Biochemist: The target is a type II toxin-antitoxin system HicB family antitoxin from Bacillales.

Target sequence: MKKEFKQTAVFYYEHHYAKKGDYQIHVRFPDLLALGLPAFTVGNSLEDAIEAAKEILEMMVECAEEDGIVLPDPTPIEMIQIDRGFDLDAPPFRILVEHVSIYL

Starting minibinder: MSKFERKRRRHDKNLLRKLLKILMKNRENGKGISPSDLERIEKLFRKAMTSDDFDEAIEELVKEVREILRSRASR

Co-folded model of the target and the binder:
Amino acid sequence: MKKEFKQTAVFYYEHHYAKKGDYQIHVRFPDLLALGLPAFTVGNSLEDAIEAAKEILEMMVECAEEDGIVLPDPTPIEMIQIDRGFDLDAPPFRILVEHVSIYL
Amino acid sequence: MSKFERKRRRHDKNLLRKLLKILMKNRENGKGISPSDLERIEKLFRKAMTSDDFDEAIEELVKEVREILRSRASR
């Protein structure tokens, strides 16, 4: 029976620094970052960013099991405070807050 | 998906896994890296991911991350 592991992610849409008309989506998991875990990644589309975000969660679970670390419950979407996960010189043009789930 | 995009994603995944294992090994009393140190590491990661010289930027990122963690562990 598969167990769901879910976290709240913030997706920051930022214009690509070198390719005009392109953008990148930077992903942060606030609850994991607050514990000092490197829960961030990047994608070149929403689908890519979600896939990358799921891979981060898989790595977090794998390493937490190996080291006996208890991962936190996700903060509800409506309670998330948007942190500074972006370049101040090029702020995001869109921010999406959503759950990302993997099944163990 | 192009061959270039697949290569870049493989490097991102391998780097993040190495970073994660290093940071998890340096936890003390259930605490991770400080928020300010983690923000610095993330900024270095973002810089590397946007560099034209990707492989060299990744090597520099790993080197700088290790220096930050070594300095923190030294009391």

Structural biologist: Every structure and binding outcome here is a computed prediction, not a measurement.

Biochemist: Do the binder edits Ile33Gln and Leu38Asp strengthen predicted binding?

Structural biologist: No, it weakens greatly, and no reliable pose emerges. Loop residue Ile33 only grazes the target, but Leu38, on helix 2, nestles against target Leu33, Gly36, Leu37 and Pro38. A charge probably suits that greasy patch poorly, though neither edit is tested alone.

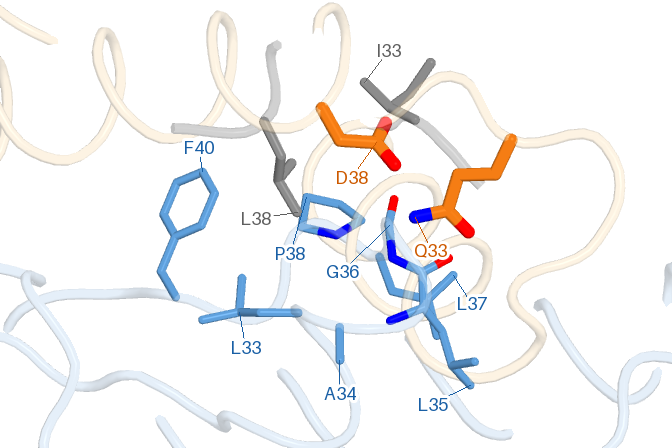
Leu38Asp and Ile33Gln overlaid on the earlier pose near target Leu33 and Pro38, with old side chains gray, new ones orange and target residues blue. Only one of the repeated predictions is pictured each time, with dashes for its possible hydrogen bonds; the text goes by what most predictions agree on, which may be fewer bonds.

Biochemist: Should Arg9Lys with Arg46Asp bind less or more avidly?

Structural biologist: Far less avidly, with no dependable pose predicted. Originally, Arg9 on helix 1 pairs with target Asp48 and Glu51, and Arg46 on helix 2 with target Glu14. Aspartate could turn the latter attraction into repulsion.

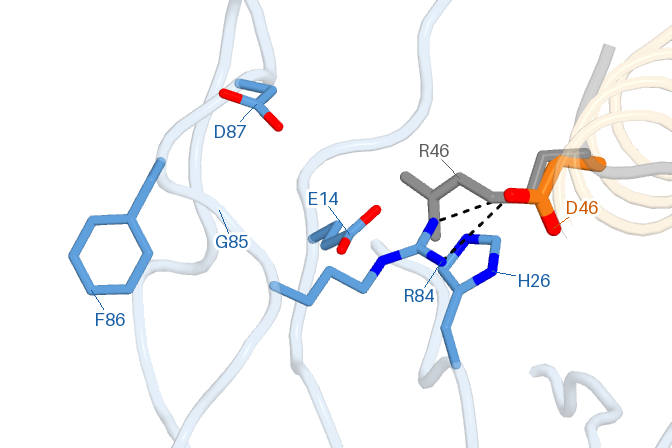
Arg46Asp near target Glu14, His26 and Phe86.

Biochemist: Does Leu16Phe with Leu38His help or harm?

Structural biologist: It harms predicted binding severely, leaving the pose uncertain. Leu16, on helix 1, normally touches target Ile56. Phenylalanine may crowd it, or histidine may be too polar for Leu38's patch.

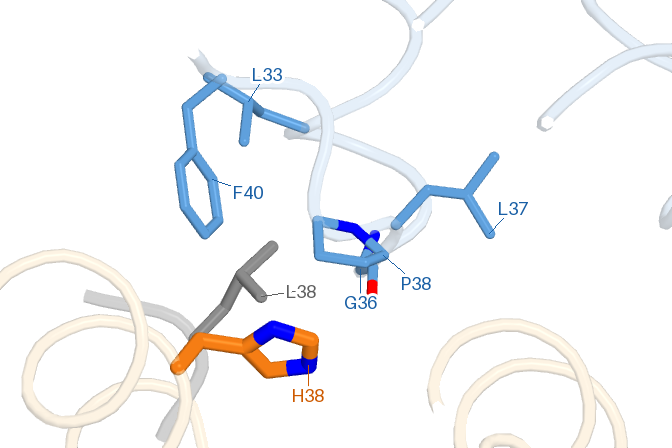
Leu38His near target Leu33, Leu37 and Pro38.

Biochemist: What is the expected effect of Glu39Arg?

Structural biologist: Roughly neutral. This helix 2 glutamate has no stable partner, whereas arginine reaches target Asp83, the Gly85 backbone and Phe86. Extra contacts need not bring a gain, and the starting sequence remains the working design.

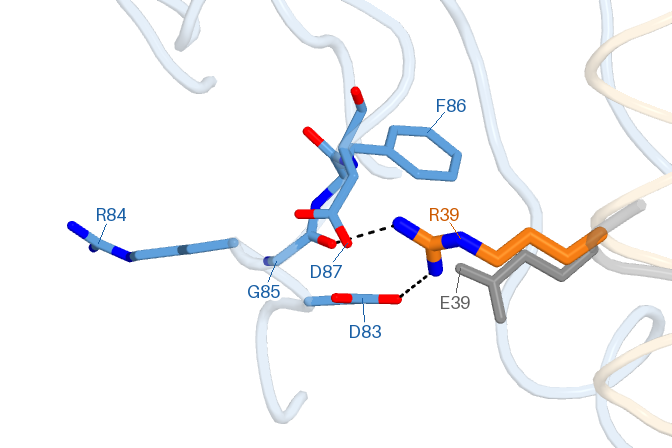
Glu39Arg beside target Asp83, Gly85 and Phe86.

Biochemist: Characterise the outcome of Lys13Arg.

Structural biologist: Greatly improved predicted binding. This helix 1 lysine contacts target Glu55 and Met59. In a shifted pose, arginine instead pairs with target Asp48, packs against Val42 and Ala52, and hydrogen-bonds to Val42's backbone. Its broad guanidinium group plausibly bridges more partners. This candidate becomes the working design.

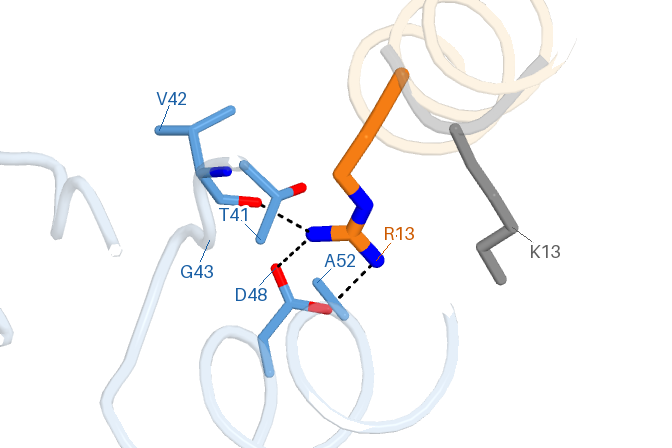
Lys13Arg near target Val42, Asp48 and Ala52, with the old binder overlaid on the new pose.

Biochemist: Would Glu28Arg with Thr50Lys bind better or worse?

Structural biologist: Better, as modelled, so both edits stay. Binder position 28, on helix 1, has no lasting contact either way. On helix 2, Thr50 only brushes the target, while lysine forms salt bridges with target Glu14 and Asp87 and packs against Tyr17. That suggests lysine contributes, without proving it.

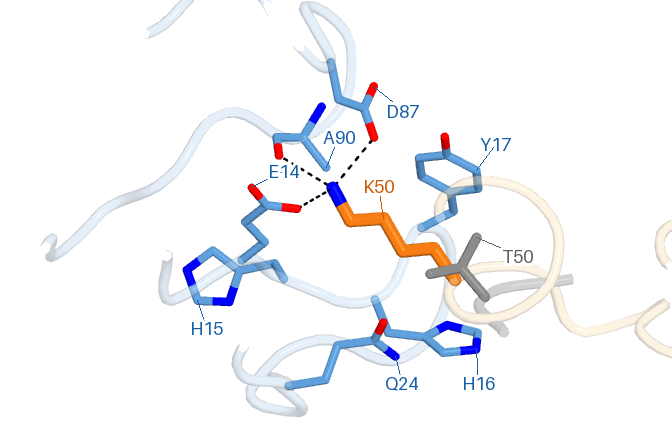
Thr50Lys among target Glu14, Tyr17 and Asp87.

Biochemist: Do Met1Ala and Lys43Met bring stronger binding?

Structural biologist: No, predicted binding falls sharply. Alanine loses the terminal methionine's contact with target Asn44. On helix 2, methionine packs against target Phe86 and Asp87 where Lys43 hardly touches, but removes a positive charge near an acid. Either edit could be responsible.

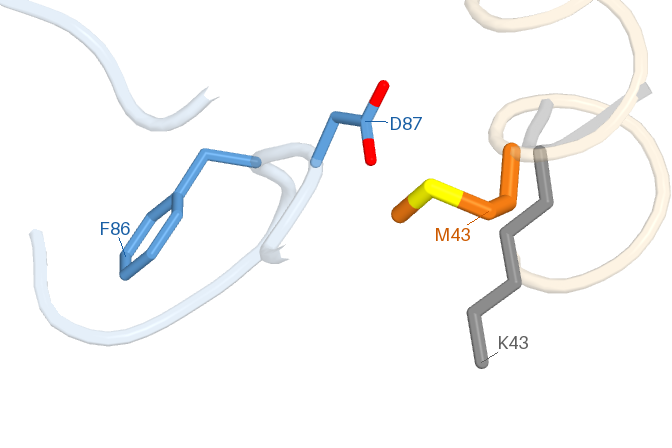
Lys43Met beside target Phe86 and Asp87.

Biochemist: Is Leu20Thr with Lys47Ser expected to bind less or more avidly?

Structural biologist: Much less avidly. Leu20, on helix 1, rests against target Pro38 and Phe40; the smaller, polar threonine contacts Met59 instead. On helix 2, Ser47 turns a glancing contact with target Tyr17 into a hydrogen bond, perhaps too little compensation for lost hydrophobic packing.

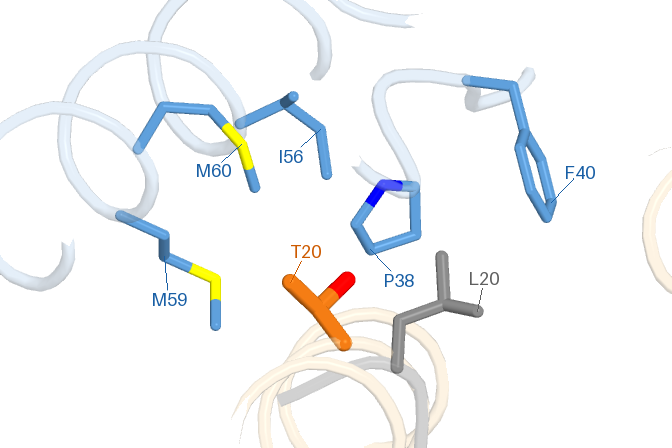
Leu20Thr near target Pro38, Phe40 and Met59.

Biochemist: Does Arg10Glu with Arg17Lys help or harm?

Structural biologist: It does considerable harm in the prediction. Both sit on helix 1. Lys17 keeps the salt bridge to target Glu55, exchanging packing on Ile56 for Met59. Glu10 loses arginine's contact with target Asp48, and might repel it.

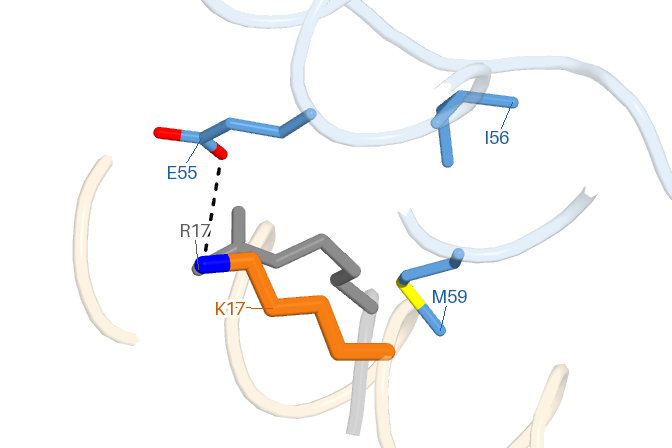
Arg17Lys near target Glu55, Ile56 and Met59.

Biochemist: What is the predicted effect of Arg10Lys?

Structural biologist: Strongly negative. Lysine also loses target Asp48, and binder Arg9 moves onto that acid, leaving target Asp22 and Tyr23. Positive charge alone seems insufficient at position 10; arginine's reach or shape may matter.

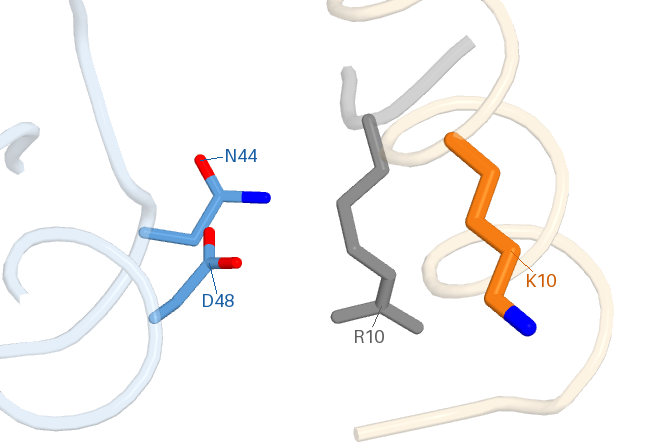
Arg10Lys near target Asn44 and Asp48.

Biochemist: How does Lys21Leu with Phe45Ile fare?

Structural biologist: Predicted binding is badly impaired. On helix 1, Leu21 still touches target Met59 but cannot keep the salt bridge to Glu62. On helix 2, Phe45 spans target His26, Phe40, Thr41 and Val42, while isoleucine reaches only Phe40. Both losses could count.

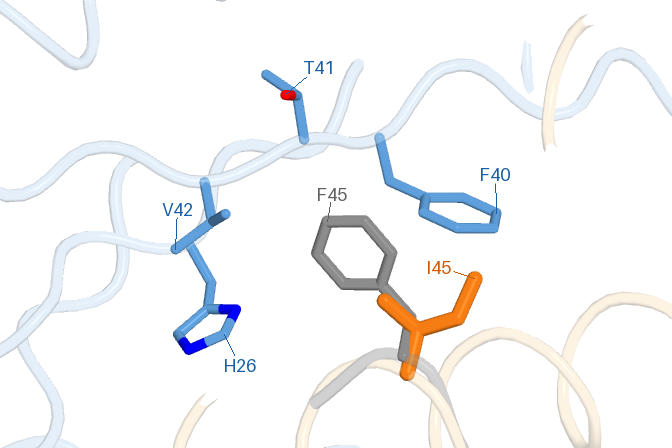
Phe45Ile against target His26, Phe40, Thr41 and Val42.

Biochemist: Would Glu42Thr with Lys47Met bind better or worse?

Structural biologist: Far worse, by prediction. Glu42, on helix 2, pairs with target Arg28 and lies against Phe40; the short, neutral threonine scarcely reaches either. Met47 loses only a faint touch on target Tyr17, making the salt bridge the likelier cause.

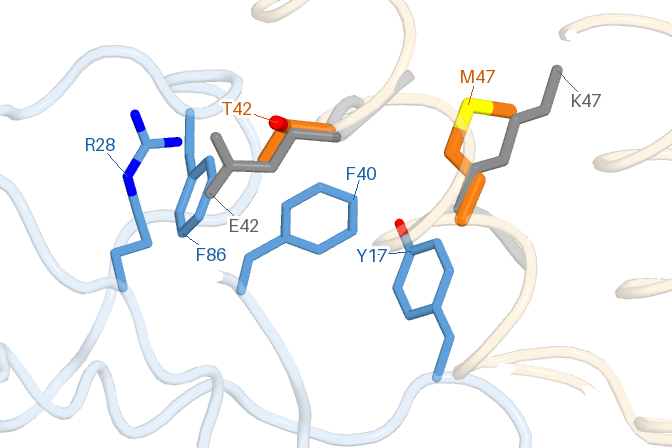
Glu42Thr and Lys47Met near target Tyr17, Arg28 and Phe40.

Biochemist: Do Arg9Lys and Asp52Glu strengthen binding?

Structural biologist: No, it is predicted to weaken substantially. Arg9 engages target Asp22, Tyr23 and Asn44, whereas lysine pairs only with Asp48, and binder Arg13 loses target Val42. In the loop, Glu52 packs against target Ala18, which aspartate only skims. The helix 1 rearrangement may outweigh that.

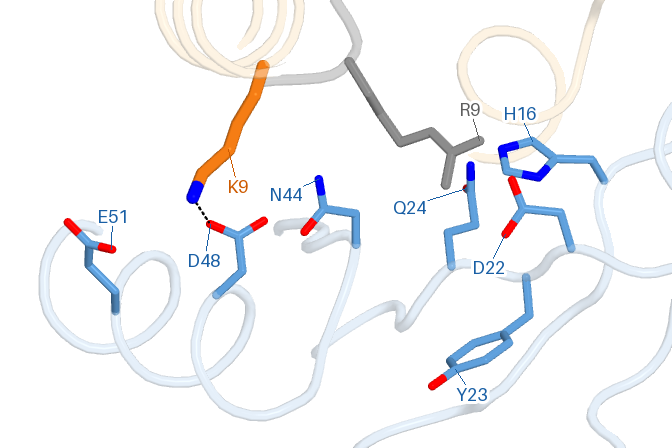
Arg9Lys near target Asp22, Tyr23, Asn44 and Asp48.

Biochemist: Should Asp12Gln with Glu39Arg bind less or more avidly?

Structural biologist: More avidly, as computed, giving a new working design. The pose shifts, and two previously unengaged positions find partners. Gln12, on helix 1, hydrogen-bonds to target Thr41 and the Val42 backbone. Arg39 again reaches target Asp83, Gly85 and Phe86, despite lying near the like-charged target Arg28. Its earlier neutral result points toward glutamine, but the background differs and the edits may cooperate.

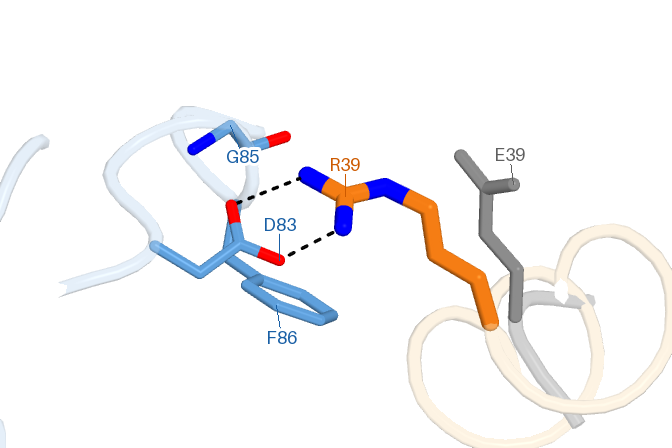
Glu39Arg beside target Asp83, Gly85 and Phe86.

Biochemist: Does Leu20Val with Ile41Met help or harm?

Structural biologist: It harms predicted binding greatly. Leu20 now touches target Pro38, Met59, Met60 and Cys63, and valine keeps only the first two. On helix 2, Met41 loses isoleucine's marginal contact with target Phe40. Gln12's hydrogen bonds also disappear. Like threonine, valine may be too short.

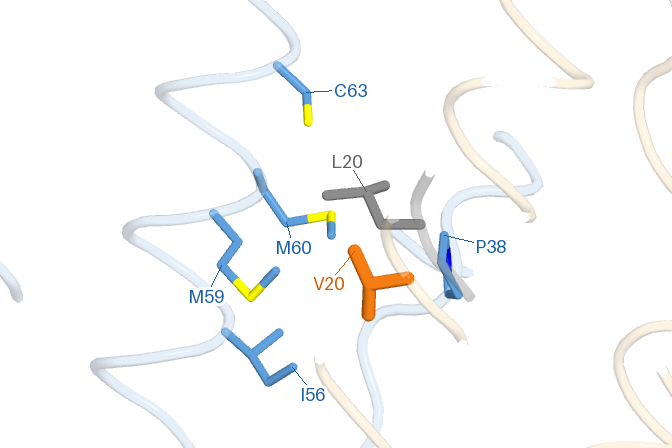
Leu20Val near target Pro38, Met59, Met60 and Cys63.

Biochemist: What effect is expected from Arg9Lys with Ser34Thr?

Structural biologist: A strongly negative one. Lysine keeps the salt bridge to target Asp48, and loop position 34 stays unengaged, so the local contacts don't explain it. Elsewhere, Gln12 again loses its hydrogen bonds.

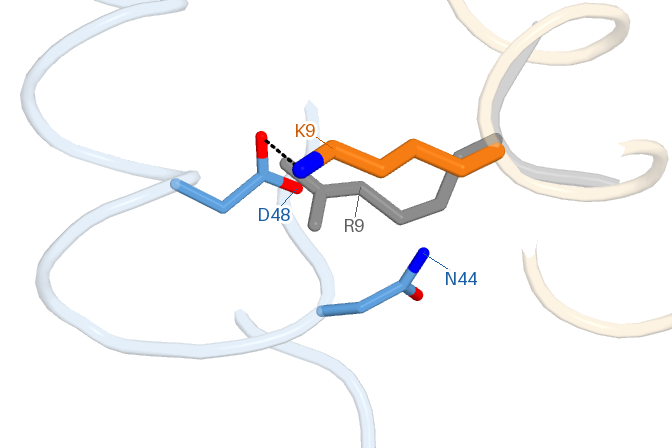
Arg9Lys near target Asn44 and Asp48, with the old binder overlaid on the new pose.

Biochemist: Which design is best overall?

Structural biologist: The working design, carrying Asp12Gln, Lys13Arg, Glu28Arg, Glu39Arg and Thr50Lys. It has a confidently modelled interface and far stronger predicted binding than the start.

Final sequence: MSKFERKRRRHQRNLLRKLLKILMKNRRNGKGISPSDLRRIEKLFRKAMKSDDFDEAIEELVKEVREILRSRASR

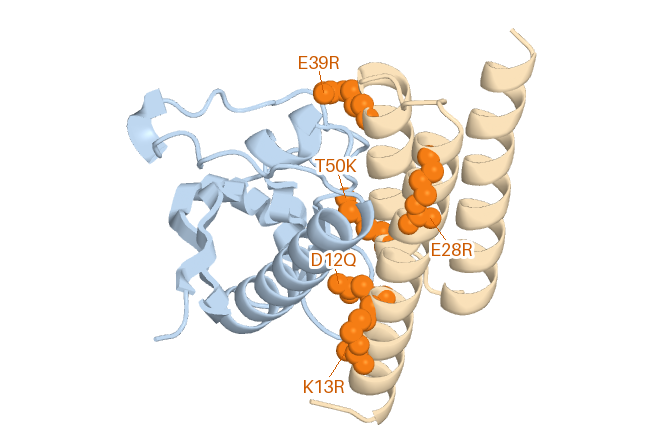
The final complex, with the target pale blue, the binder pale orange and side chains differing from the start as orange spheres.

Biochemist: What does this target want from a binder?

Structural biologist: The predictions favor a hydrophobic core: binder Leu16, Leu20, Leu38 and Phe45 covering the target's surface around Pro38, Phe40, Val42 and Met59. Around it, they favor positive side chains facing target acids, with Arg9 at Asp48, Arg13 now at Glu55, Arg17 at Glu62, and Arg46 and Lys50 at Glu14. Binder Glu42 complements target Arg28, and Gln12 supplies hydrogen bonds.

They disfavor shrinking the core residues, making them polar, or breaking those charge pairs. Lysine is a poor substitute for arginine at positions 10 and 13, and possibly 9. Only those first two preferences rest on single edits; most of the others are inferred from pairs.